Q: What surface of the target does this binder cover?

A: The target is a HicB-like antitoxin domain-containing protein from Thalassospira. The 75-residue minibinder lies across its strands and a neighboring helix, covering hydrophobic patches bordered by acidic residues. All structures and binding effects here are computed predictions, not measurements.

Q: The target sequence is: MKQTYWGLVHTDDDGSFGISFPDFPGCVSAADTMTDLVELGTEALNFHIEGMHADGEDIPAPSPVVELEDGAVGIVAITATIPGKKRRINLTLDANLIDLIEAKYGKRAVSSFLEEAGRKAL

The starting binder, our first parent sequence, is: GRRIIAFQFENYEQEEKARKAFIKESKKVSRKKGKKIRDLSYEELKEVVERTLKVVGEPPDPYTERFLERLKALQ

A model of the two together, with the target as the first chain:
Amino acid sequence: MKQTYWGLVHTDDDGSFGISFPDFPGCVSAADTMTDLVELGTEALNFHIEGMHADGEDIPAPSPVVELEDGAVGIVAITATIPGKKRRINLTLDANLIDLIEAKYGKRAVSSFLEEAGRKAL
Amino acid sequence: GRRIIAFQFENYEQEEKARKAFIKESKKVSRKKGKKIRDLSYEELKEVVERTLKVVGEPPDPYTERFLERLKALQ
């Protein structure tokens, strides 16, 4: 599913550009040009959303209104791909495999491990 | 594709400071390596993140470490 979010455009005195997303505090990117900023900002937003999804966080809906704050000089529309909703399932797996995954990646890592492996294989 | 860093902070003041620092540090690393920002490698982006956190005064937290590991896995 695709959704479009507002990105706030920032400038720096050294000629570089930044982008931030009011709906996603902490999601930022930078670029040398505005054209690059749109591309890199799109990659940053998708990567941030994928991380939220992997952590089980709900993806916020796009805000209908955005304010130019913090010295932002512009606004751009950035379209992101929203991952499918998480679904609880029951599995039976080799216990030795589960133990190896948990020993290497942590007690809560089995779901993330399987999602990552599944996406890689597809 | 490009790999871009996201930060997680608990308050607005730190978030704004991190945003401003990330833009500046991205350009500094870009100049140091003689590359455009779009061409920075994972290791160079990791340096940008580390520099940004140093400016903000925050140590790496578990969220940031997991984020960097996900970024590395995409290479």
């Amino acid at each position: 599913m695709k959704q479009t979010y507002w990105g706030l455009v920032h400038t720096d005195d050294d000629g570089s550009f930044g982008i931030s997303f009011p709906d996603f505090p902490g999601c930022v990117s930078a670029a040398d040009t505005m054209t690059d900023l749109v591309e890199l900002g799109t990659e940053a937003l998708n990567f941030h959303i994928e991380g939220m999804h992997a952590d089980g966080e709900d993806i916020p809906a796009p805000s209908p209104v955005v304010e130019l704050e913090d010295g932002a000089v512009g606004i751009v529309a950035i379209t992101a791909t929203i991952p499918g909703k998480k679904r609880r399932i029951n599995l039976t797996l080799d216990a030795n495999l589960i133990d190896l995954i948990e020993a290497k990646y942590g007690k809560r890592a089995v779901s993330s491990f399987l999602e990552e492996a599944g996406r890689k294989a597809l | 594709g490009r790999r871009i860093i996201a930060f997680q902070f608990e308050n607005y003041e730190q978030e704004e400071k991190a945003r401003k620092a990330f833009i500046k540090e991205s350009k500094k690393v870009s100049r140091k390596k003689g590359k455009k920002i779009r061409d920075l490698s994972y290791e160079e982006l990791k340096e940008v993140v580390e520099r940004t956190l140093k400016v903000v005064g925050e140590p790496p937290d578990p969220y940031t470490e997991r984020f960097l590991e996900r970024l590395k896995a995409l290479q």

Do the swaps R2M and R70E leave binding unchanged?

A: Binder Arg2 rests against target Leu40 and Glu43, and Arg70 against target Phe47 and Gly51. No, predicted binding falls sharply. No reliable pose emerges, but losing two positive charges and adding a negative one probably suits this acidic target poorly.

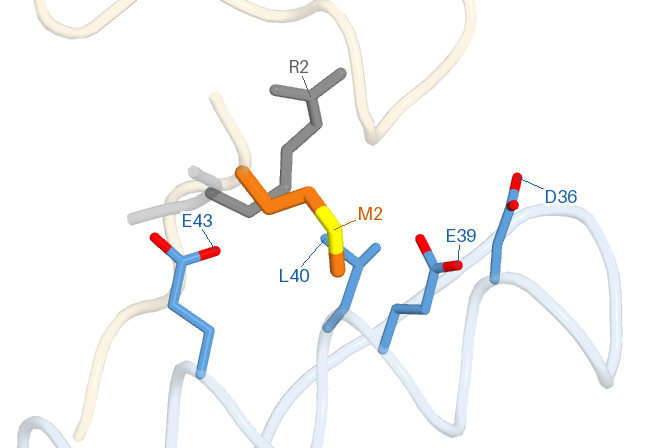
R2M is shown near target Leu40 and Glu43, with the old side chain gray, the new one orange and target residues blue. These views use one predicted model apiece and draw its polar contacts as dashes; the description keeps to bonds found in a majority of the models.

Q: Do I4K and R70K make it a weaker binder?

A: Binder Ile4 touches target Ala44, while Arg70 meets target Phe47 and Gly51. Yes, it is predicted to be weaker. The pose is uncertain; lysine may replace either isoleucine's hydrophobic bulk or arginine's flat tip poorly.

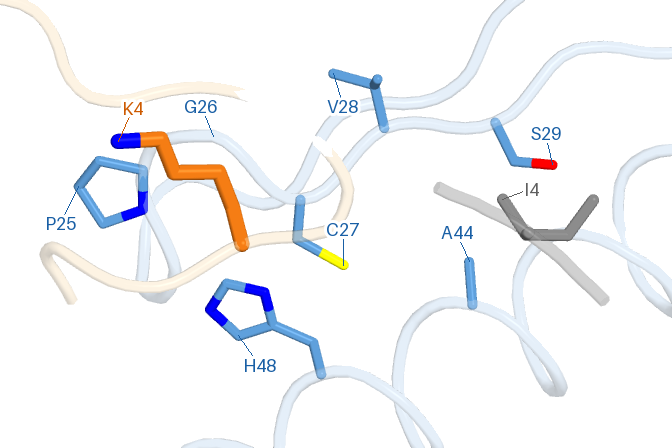
I4K is laid onto the parent's pose, near target Val28, Ala44 and His48.

Q: What do E15S and K24N do to affinity?

A: Binder Glu15 touches target Pro25 and hydrogen-bonds to the target's Gly26 backbone; Lys24 pairs with target Asp12. The swaps reduce predicted affinity. Ser15 keeps both contacts, but Asn24 loses the salt bridge, and binder Lys27 loses its bridge to target Asp32. Those losses may outweigh hydrogen bonds gained elsewhere.

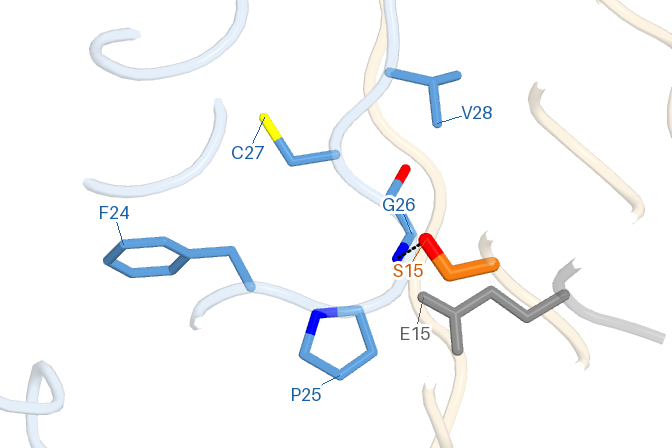
E15S is shown beside target Pro25 and Gly26.

Q: Does the R2H, R70L variant weaken or strengthen the association?

A: It replaces the arginines lying against target Leu40, Glu43, Phe47 and Gly51. The modelled association weakens. With no dependable pose, lost positive charge is only a plausible explanation.

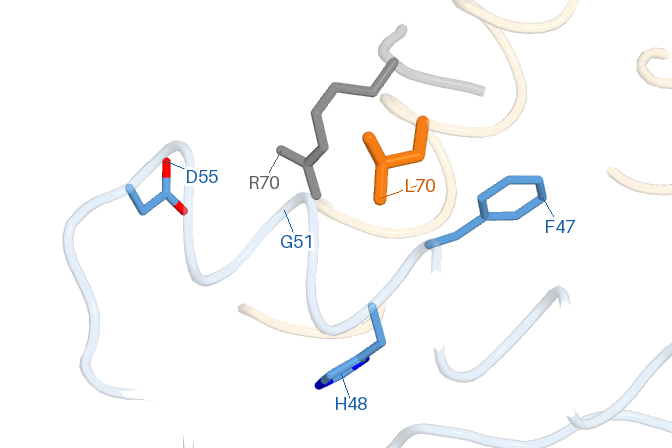
R70L is shown near target Phe47, Gly51 and Asp55.

Q: Do I5Q and T52V improve affinity?

A: Binder Ile5 grazes target Val28, and Thr52, in the second helix, makes no lasting contact. No, predicted affinity is about steady, so the parent sequence stays. The replacements are equally uninvolved, which probably explains it.

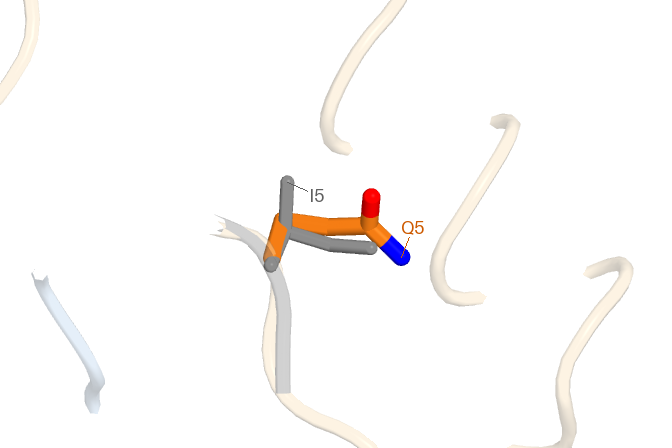
I5Q is shown with no target residue close enough to draw.

Q: Do F7L and Q8D leave binding unchanged?

A: In the binder's opening loop, Phe7 touches target Val28 and shares a backbone hydrogen bond with target Gly26; Gln8 has no regular partner. No, predicted binding rises greatly, and this becomes the parent sequence. Leu7 now bonds to the target's Val28 backbone, and Asp8 to target His48. Binder Ile5 gains a backbone hydrogen bond to target Ser29, and Arg2 a salt bridge to target Glu50. The loop apparently settles better along the strand, though neither swap can be credited alone.

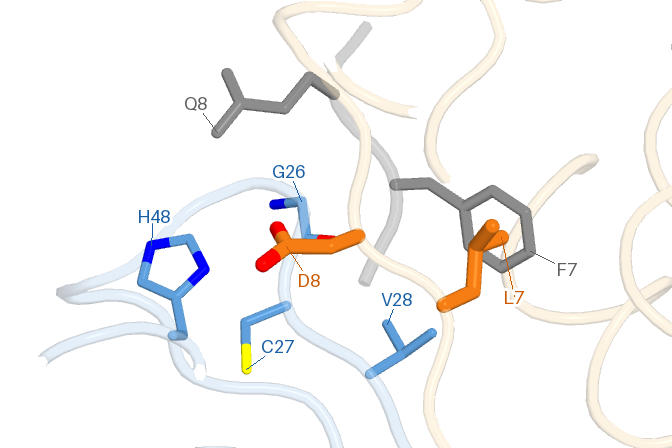
F7L and Q8D are shown near target Val28 and His48, with the old binder laid onto the new pose.

Q: Do F9N and S26H make it a weaker binder?

A: Binder Phe9 lies against target Gly26, bonded backbone to backbone, while binder Ser26 brushes target Ala30. Yes, much weaker in the prediction. His26 presses against that alanine, but Asn9 disengages, the pose shifts, and binder Arg2 and Ile5 lose their recent gains. Phe9 may help hold the loop in place, or histidine may crowd the interface.

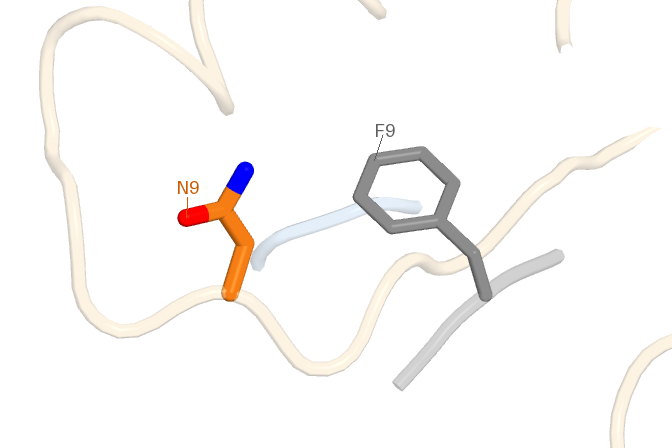
F9N is shown with the old binder laid onto the new pose and no target residue near enough to draw.

Q: What do E10R and K36E do to affinity?

A: Binder Glu10 has no steady partner, and Lys36 only skims target Asp32; both sit in loops. The swaps raise predicted affinity, and both join the parent sequence. Arg10 forms a salt bridge with target Glu57, which likely outweighs placing Glu36 near the like charges of target Asp32 and Asp36.

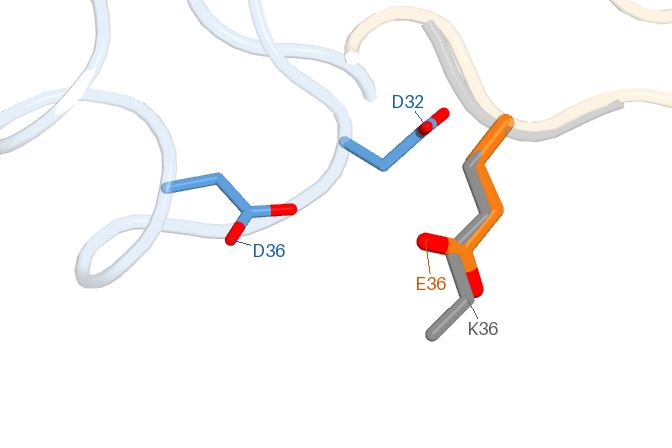
K36E is shown beside target Asp32 and Asp36.

Q: Does the I5F, I23Q variant weaken or strengthen the association?

A: Binder Ile5 contacts target Ser29 and Leu40, and Ile23, in the first helix, covers target Gly18. It is predicted to do neither, so the parent sequence stands. Phe5 keeps the same contacts. Gln23 adds hydrogen bonds to target Ser16, perhaps offset by binder Arg19 losing its bond to target His10.

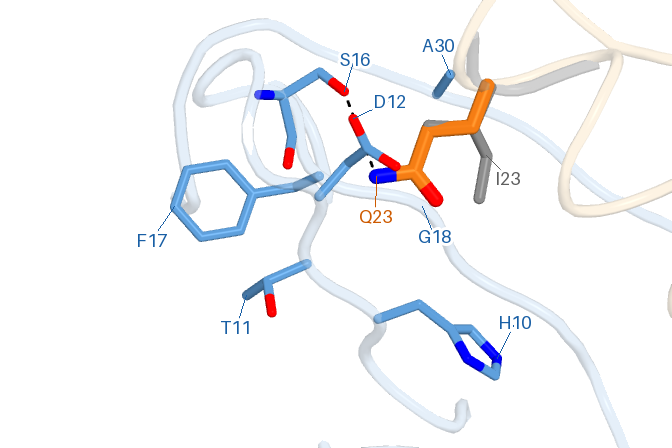
I23Q is shown near target Ser16, Phe17 and Gly18.

Q: Does I23Q with R2K improve affinity?

A: Binder Ile23 covers target Gly18, and Arg2 bridges target Glu43 and Glu50. No, predicted affinity drops. Gln23 makes much the same trade as before, while Lys2 reaches only Glu50. This suggests that arginine's broad tip is useful for engaging both acids.

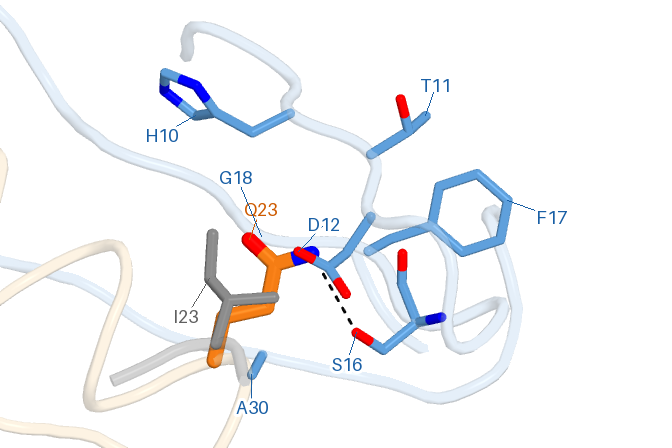
I23Q is shown with target His10, Ser16, Gly18 and Ala30.

Q: Do I5F and L74R leave binding unchanged?

A: Binder Ile5 meets target Ser29 and Leu40; Leu74, in the third helix, leans on target Phe47. No, predicted binding goes down steeply. Phe5 keeps its contacts, and Arg74 still touches Phe47 while adding a salt bridge to target Glu50, so the contacts don't explain the fall. Since I5F is tolerated alongside I23Q, a charge at position 74 is the likelier cause.

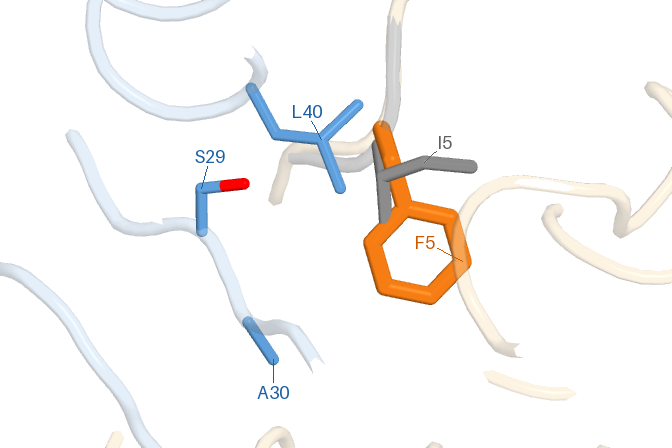
I5F is shown near target Ser29, Ala30 and Leu40.

Q: Do L7F and R10E make it a weaker binder?

A: Binder Leu7 pairs with target Val28, and Arg10 with target Glu57. Yes, it is expected to be far weaker. The salt bridge vanishes, Phe7's backbone bond returns to target Gly26, and binder Arg2 and Ile5 lose contacts. Asp8 is still present, which suggests that leucine helps set the loop's alignment.

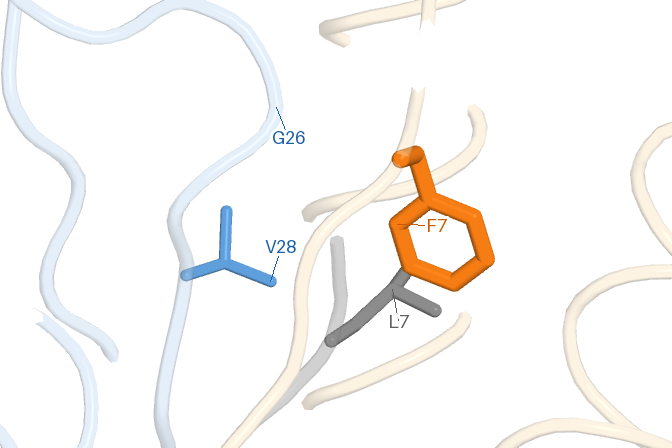
L7F is shown near target Gly26 and Val28, with the old binder laid onto the new pose.

Q: What do R3N and R10E do to affinity?

A: Binder Arg3 lies on target Leu40, and Arg10 bridges to target Glu57. Computed affinity is greatly reduced. Asn3 scarcely reaches Leu40, Glu10 has no partner, and binder Arg2 loses target Glu50. Making this loop more negative probably loosens it from the acidic surface.

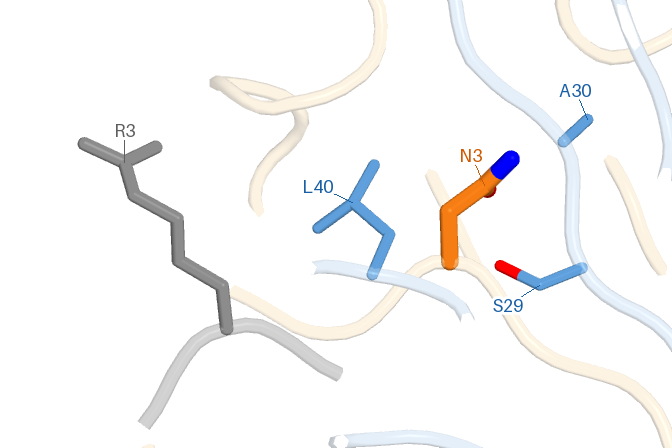
R3N is shown near target Leu40, with the old binder laid onto the new pose.

Q: Does the I5Q, R10E variant weaken or strengthen the association?

A: Binder Ile5 engages target Ser29 and Leu40, and Arg10 holds target Glu57. The predicted association weakens severely. No trustworthy pose results, but the lost salt bridge is a likely contributor. Glutamine, tolerated earlier, may also cost more now that position 5 sits against Leu40.

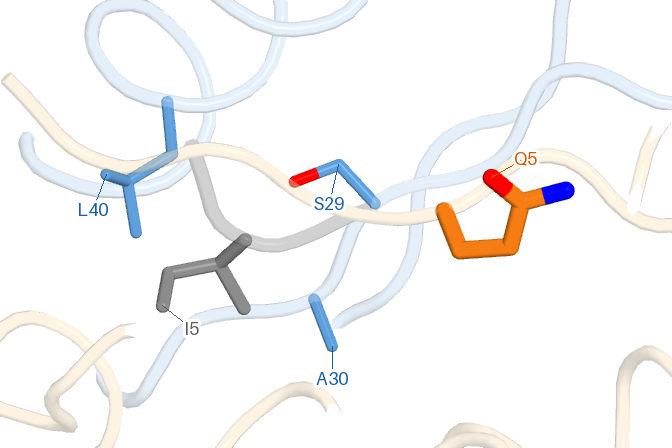
I5Q is laid onto the parent's pose, near target Ser29 and Leu40.

Q: Do Y12L and L71E improve affinity?

A: Binder Tyr12 rests on target Pro25, and Leu71 on target Phe47. No, predicted affinity drops a long way. Neither replacement keeps contact, and binder Leu74 also leaves Phe47. A carboxylate is a poor partner for an aromatic face, though losing the tyrosine may contribute too.

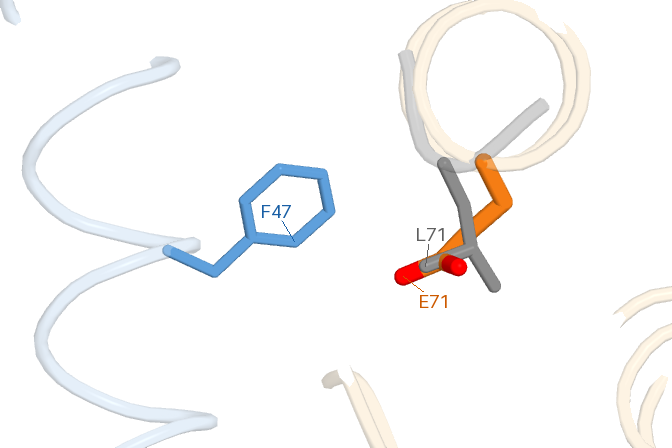
L71E is shown beside target Phe47.

Q: Do E16V and R38E leave binding unchanged?

A: Binder Glu16 sits near the like charge of target Asp70, while Arg38 forms salt bridges with target Asp36 and Glu39. No, modelled binding goes down. Val16 touches Asp70 without repulsion, but Glu38 now faces two acids, which probably costs more than that relief gains.

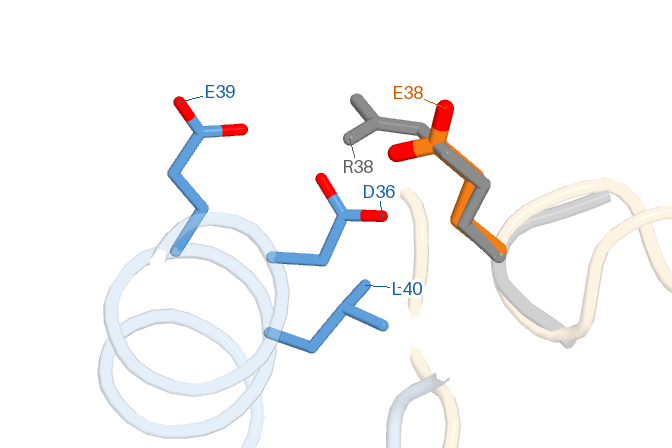
R38E is shown near target Asp36, Glu39 and Leu40.

Q: Which design comes out best overall?

A: The one carrying F7L, Q8D, E10R and K36E, which has a confidently modelled interface and is predicted to bind far better than the start.

Its sequence is: GRRIIALDFRNYEQEEKARKAFIKESKKVSRKKGKEIRDLSYEELKEVVERTLKVVGEPPDPYTERFLERLKALQ

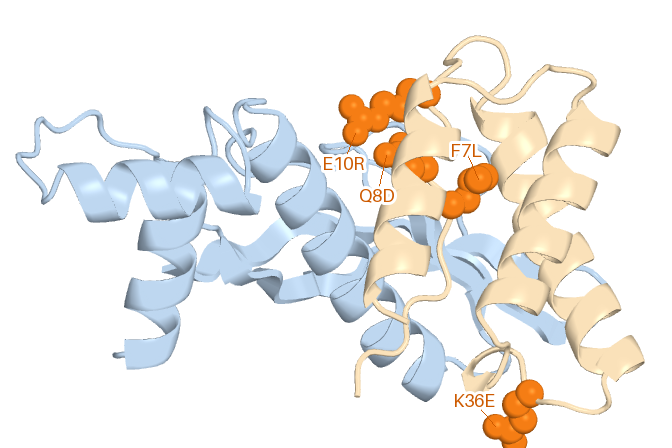
The whole final complex is shown with the target pale blue, the binder pale orange and the side chains that differ from the start as orange spheres.

Q: What does this target want from a binder?

A: The predictions favor an opening loop whose backbone pairs with the target, with binder Ile5, Leu7 and Phe9 meeting target Ser29, Val28 and Gly26, and Asp8 beside target His48. Position 5 seems to accept either isoleucine or phenylalanine, whereas position 7 appears to prefer leucine.

They also favor hydrophobic cover for target Phe47 from binder Phe67, Leu71 and Leu74, with Arg70 alongside, while binder Phe22 lies over target Val28 to Ala30. Around these patches they favor positive side chains: binder Arg2 for target Glu43 and Glu50, Arg10 for target Glu57, Lys24 for target Asp12, Lys27 for target Asp32, and Arg38 for target Asp36 and Glu39.

They disfavor variants with acids at binder positions 10, 38 or 70, charges at 71 or 74, asparagine at 9, or a replacement for Arg2. Because the swaps come in pairs, each single-position preference remains an inference.